The target is a bacterial periplasmic binding protein domain-containing protein.

Target sequence: MALALVAAGTACNRESTSGTMVGYSTYTVANPFFAGMQKGLDAGSSEHGYSLVTTNANGEPNQQVSDIQNLLNRGAKYLLLSPSDGKALAPALEAAKAKNVPVIAIADSVDVDITSTVNLDNVAAGRLAADQIVQHLTKVNGSPRGNIVNLTGLTGTPSARDRDAGFTSEIGKYPDIKIVATQDGGYDTEKSNTAMNDILQANPKIDAVFGGNDAEAVGASAAIAAAGRFVPVGAPGHIFVVGIDGSKPGIENVRNGVQDASISQNPIKMAQKAIDLVAELEAGKQVPKNVVWPAQLITRDNIDSPEVEQYGIWSNDV

Starting minibinder sequence: MSYPQAMLKGAKYAAKEFSKKEFFEVVRAFIRLIDEDLKSGKLSKKEVKEFKKVKKKLEKALKE

All structures and binding outcomes here were computed, not measured.

## Candidate 1: Y13E

Binder Tyr13, in helix 1, lay against target Gly228 and Arg229. Introducing Y13E brought a steep decline in predicted binding, and the starting design remained the current lead. No reliable pose emerged; perhaps a carboxylate was poorly tolerated beside the target loop's backbone carbonyls, despite the nearby arginine.

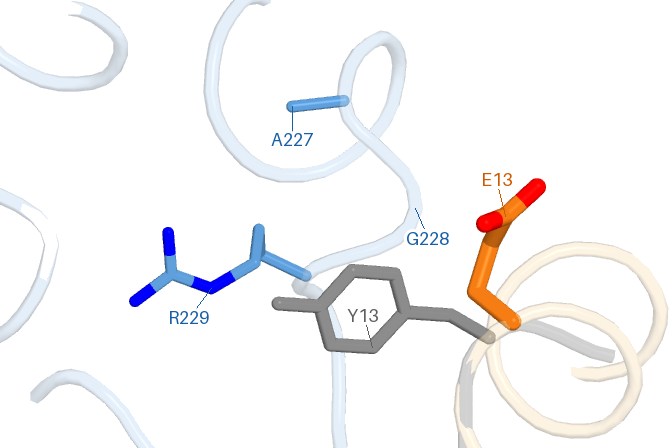
Y13E overlaid on the earlier pose, with the old side chain gray, the new one orange, and target Ala227, Gly228 and Arg229 blue. Only one of the repeated predictions is pictured each time, with dashes for its possible hydrogen bonds; the text goes by what most predictions agree on, which may be fewer bonds.

## Candidate 2: E25V

In the binder's helix 2, Glu25 rested on target Pro236. Relative to the current lead, E25V greatly weakened the modelled association. The binder could not be placed with confidence, so contacts offered no explanation, though β-branched valine generally suits a helix less well than glutamate.

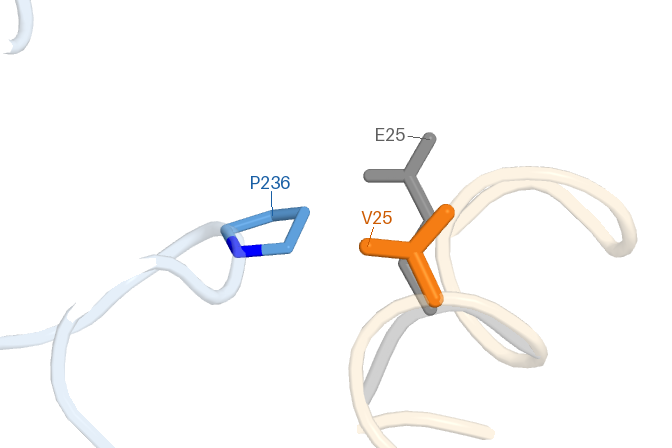
E25V overlaid on the earlier pose, beside target Pro236.

## Candidate 3: F30H

Binder Phe30, also in helix 2, covered target Phe230, Val231 and Pro232. F30H amounted to a downgrade in predicted binding. Histidine still reached all three residues, which suggests that its more polar ring was a poorer match for this hydrophobic patch.

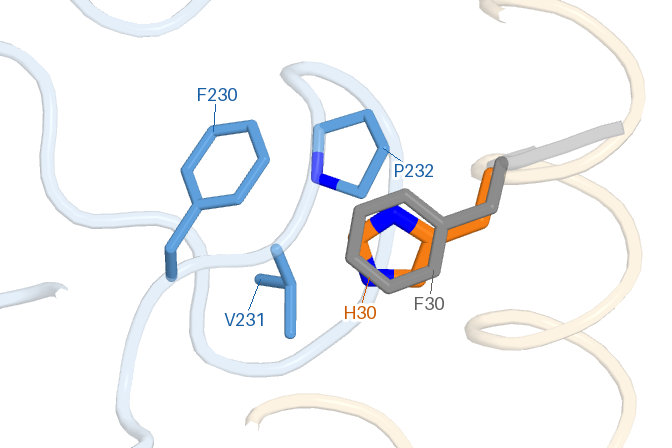
F30H with target Phe230, Val231 and Pro232.

## Candidate 4: F30L

F30L replaced the same binder ring, over target Phe230, Val231 and Pro232, with an aliphatic side chain. Computed affinity diminished versus the current lead. Leucine held on to Pro232 alone, so hydrophobicity was apparently insufficient without the reach of a ring.

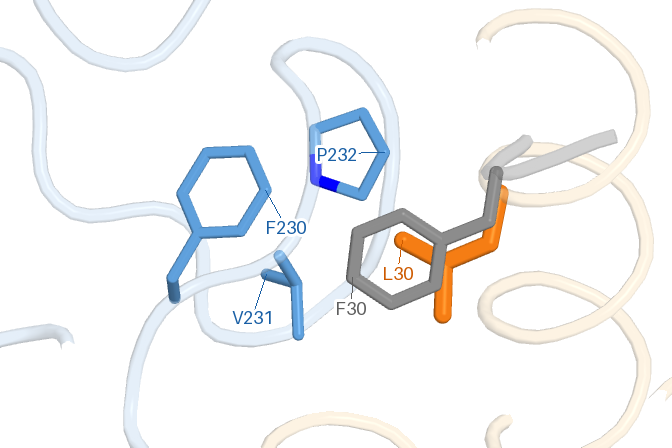
F30L with target Phe230, Val231 and Pro232.

## Candidate 5: G10A, Y13S and E36Y

In the binder's helix 1, Gly10 grazed target Gly228 and Phe230, while Tyr13 met target Gly228 and Arg229. In helix 2, Glu36 formed a salt bridge with target Arg300. Introduced together, G10A, Y13S and E36Y severely compromised predicted affinity. There was no trustworthy pose, and possible crowding, reduced packing and the lost charge could not be separated as causes.

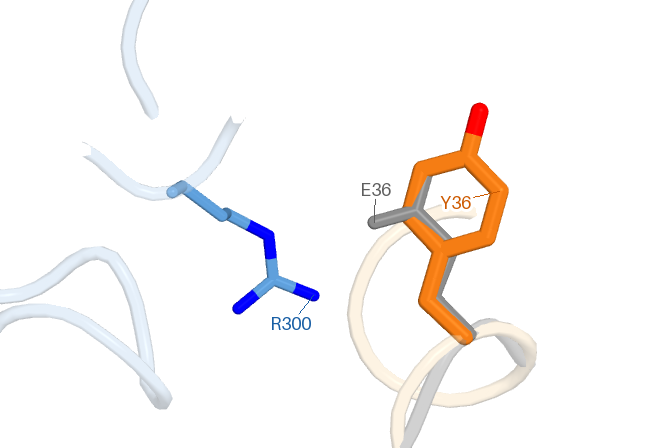
E36Y overlaid on the earlier pose, beside target Arg300.

## Candidate 6: E22V

Binder Glu22, one turn before Glu25 in helix 2, also leaned on target Pro236. With E22V came a sharp fall in predicted binding. No convincing complex formed in the model. Valine may have been too short to reach the proline, or less comfortable in the helix.

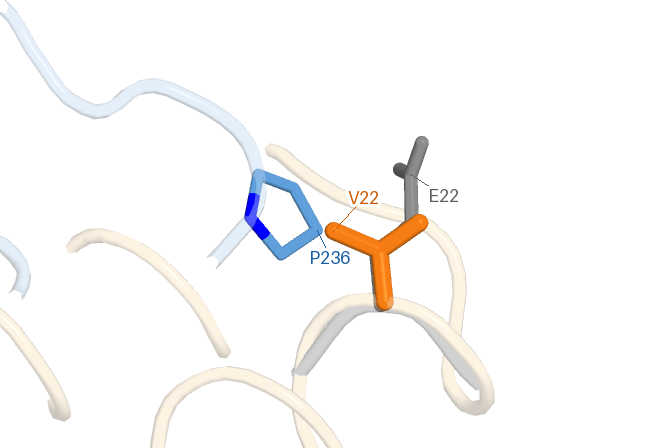
E22V overlaid on the earlier pose, beside target Pro236.

## Candidate 7: Y13I, F18N and K42R

Binder Tyr13 contacted target Gly228 and Arg229, and Phe18, in the following loop, covered target Pro236 and Gly237. Binder Lys42, in a later loop, paired with target Asp304 near the like charge of Arg255. Against the current lead, Y13I, F18N and K42R together made the computed association far weaker. The pose was uncertain. Losing the Phe18 ring plausibly mattered, but no single mutation could be blamed.

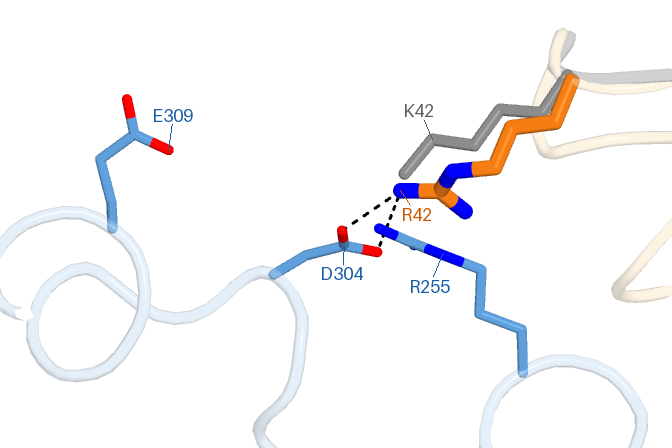
K42R with target Arg255, Asp304 and Glu309.

## Candidate 8: E25L

E25L put leucine where binder Glu25 had touched target Pro236. This was a major downgrade to modelled binding, and it yielded no dependable pose. Leucine favors helices, so helix propensity alone could not explain both losses at this position. Glutamate's charge or polarity may have been what counted.

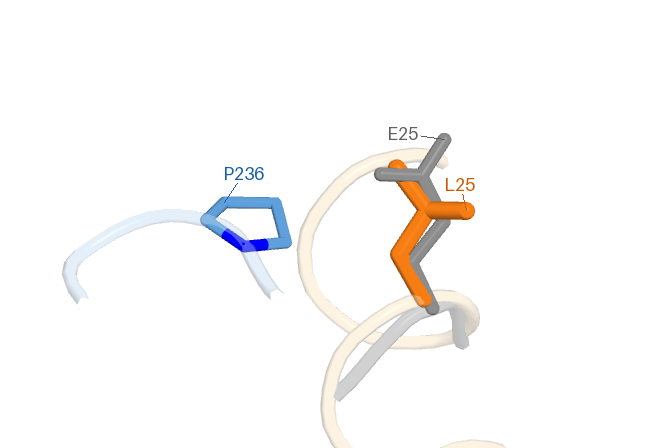
E25L overlaid on the earlier pose, beside target Pro236.

## Candidate 9: A6W, E36W and K42Q

Binder Ala6, in helix 1, brushed target Ala225 and Phe230, while binder Glu36 and Lys42 paired with target Arg300 and Asp304, respectively. With A6W, E36W and K42Q, predicted affinity fell far below that of the current lead. The binding mode was unresolved. The mutations removed two salt-bridging charges and added considerable bulk, and either effect might have been responsible.

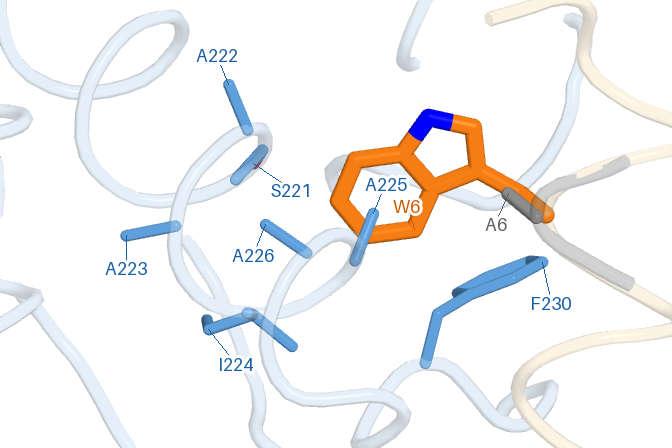
A6W overlaid on the earlier pose, with target Ser221 through Ala226 and Phe230.

## Candidate 10: G10S

Binder Gly10 made only glancing contact with target Gly228 and Phe230. Placed in the binder, G10S compromised the expected affinity. Serine hydrogen-bonded to the backbone of both residues and pressed against Phe230, so the contacts alone did not explain the loss. Crowding, or the cost of stripping water from the hydroxyl, may have outweighed the new bonds.

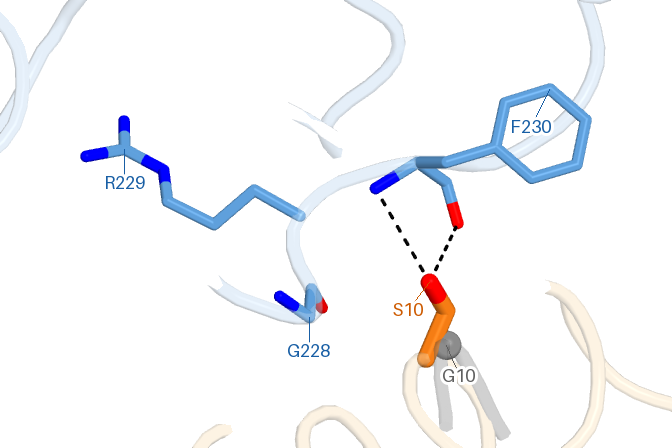
G10S with target Gly228, Arg229 and Phe230.

## Candidate 11: K42R

Binder Lys42 formed a salt bridge with target Asp304 and sat close to target Arg255. Introducing K42R alone improved predicted binding, and this candidate became the current lead. Arginine lay against Arg255 and approached target Arg300, while the Asp304 bridge was absent from this model. Guanidinium groups can stack despite their like charges, which might explain the gain. The result also pointed toward the other two mutations as the trouble in candidate 7.

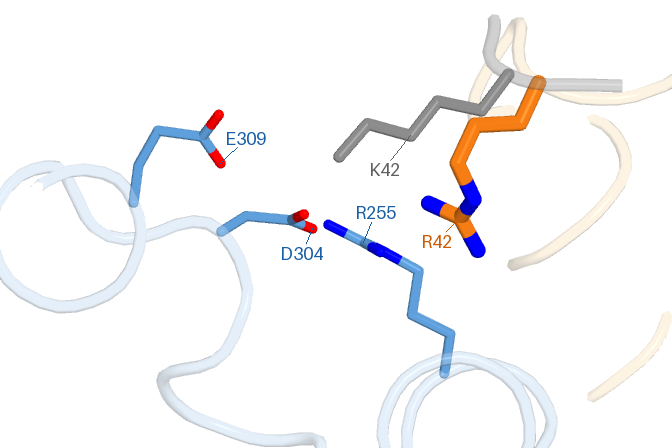
K42R beside target Arg255, Asp304 and Glu309.

## Candidate 12: G10N

In the current lead, now carrying K42R, binder Gly10 skimmed target Gly228, Phe230 and Val231. Relative to that design, G10N drastically weakened the predicted association. No pose was well supported. With asparagine faring worse than serine, the likeliest reading was that the helix passed too close to the target loop to leave room for a side chain.

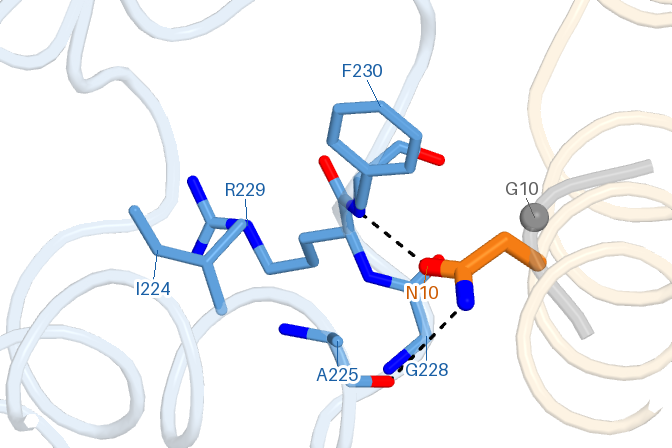
G10N with target Ile224, Ala225, Gly228, Arg229 and Phe230.

## Candidate 13: Y3L

Binder Tyr3, early in helix 1, sat against target Phe230, Asn256 and Val258 and hydrogen-bonded to the Asn256 backbone. Y3L was an upgrade to computed binding and joined K42R in the current lead. Leucine kept the packing with Phe230 and Asn256 but lost the hydrogen bond and, in this model, the Val258 contact. A compact hydrophobic group may have fitted better, although the contacts did not show why.

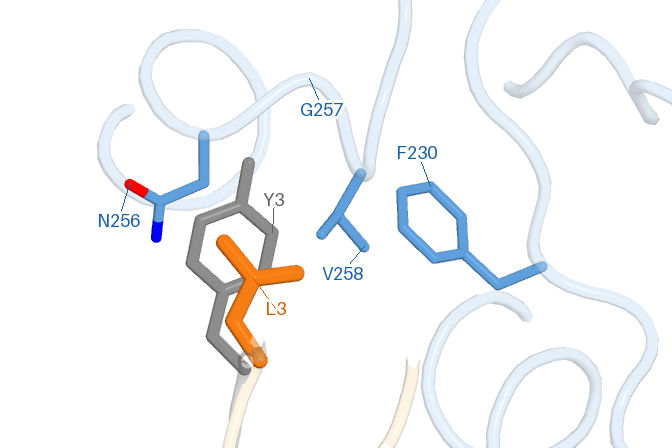
Y3L with target Phe230, Asn256, Gly257 and Val258.

## Candidate 14: E22G

E22G removed the side chain with which binder Glu22 touched target Pro236. Predicted affinity was greatly diminished versus the current lead, which was kept. The binder adopted a different pose, with the Gly22 backbone hydrogen-bonded to target Gln296. Glycine may have loosened the helix and given up the proline contact, in keeping with the valine result.

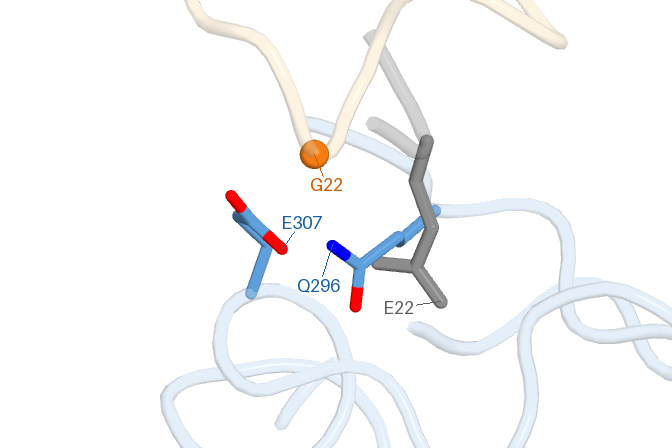
E22G with the earlier binder overlaid on the new pose, beside target Gln296 and Glu307.

## Candidate 15: Y13N, D37L and K39A

Binder Tyr13 lay against target Gly228 and Arg229. In the binder's helix 2, Asp37 paired with target Arg300, and Lys39 had no persistent target contact. Introduced together, Y13N, D37L and K39A improved modelled affinity, and all three were kept. Asn13 stayed against Gly228 and hydrogen-bonded to its backbone. Leu37 gave up the salt bridge and only brushed target Arg255, Asn256 and Arg300, while Ala39 made no lasting contact. The new hydrogen bond was a plausible contributor, but no candidate isolated any of these mutations.

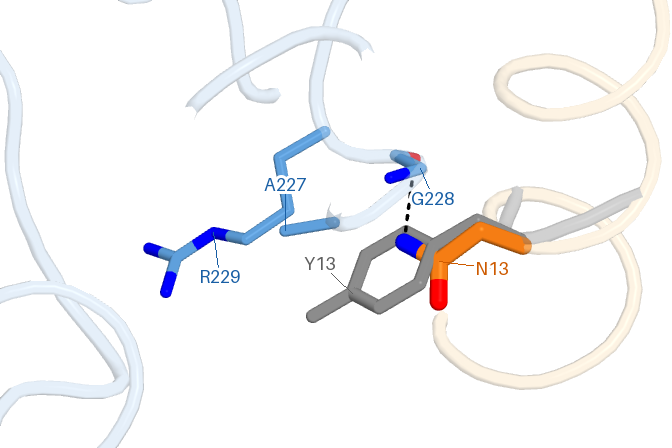
Y13N with target Ala227, Gly228 and Arg229.

## The final design

Candidate 15 was the best overall, carrying Y3L, Y13N, D37L, K39A and K42R. Its predicted binding was far better than that of the start. In its confidently modelled interface, binder Leu3 also reached target Val258, and binder Arg42 both lay against target Arg255 and paired with Asp304.

Final sequence: MSLPQAMLKGAKNAAKEFSKKEFFEVVRAFIRLIDELLASGRLSKKEVKEFKKVKKKLEKALKE

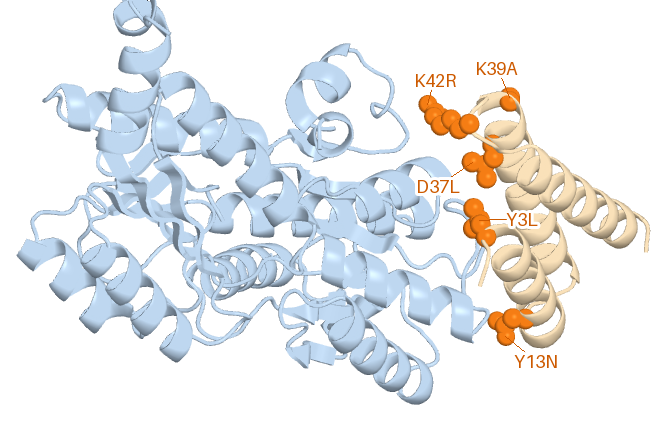
The final complex, with the target pale blue, the binder pale orange and the mutated side chains as orange spheres.

## What this target wants

The predictions favor a binder that closely follows the target loop from Gly228 to Gly237. At the centre, they favor phenylalanine at binder position 30, spanning target Phe230, Val231 and Pro232, flanked by binder Val26, Ala29 and Leu33, which were never varied. Binder positions 22 and 25 did best as glutamates beside target Pro236, which binder Phe18 also covered.

Elsewhere on the binder, the predictions favor leucine at position 3, glycine at 10 and arginine at 42. Asparagine at 13, bonding to the target backbone, has support only alongside Leu37 and Ala39. Binder Glu36 kept its salt bridge to target Arg300, though its value was never tested alone.

The predictions argue against adding a side chain at binder position 10, glutamate at 13, a smaller or more polar residue at 30, valine or glycine at 22, and aliphatic residues at 25. Extra hydrogen bonds were no guarantee of better computed binding.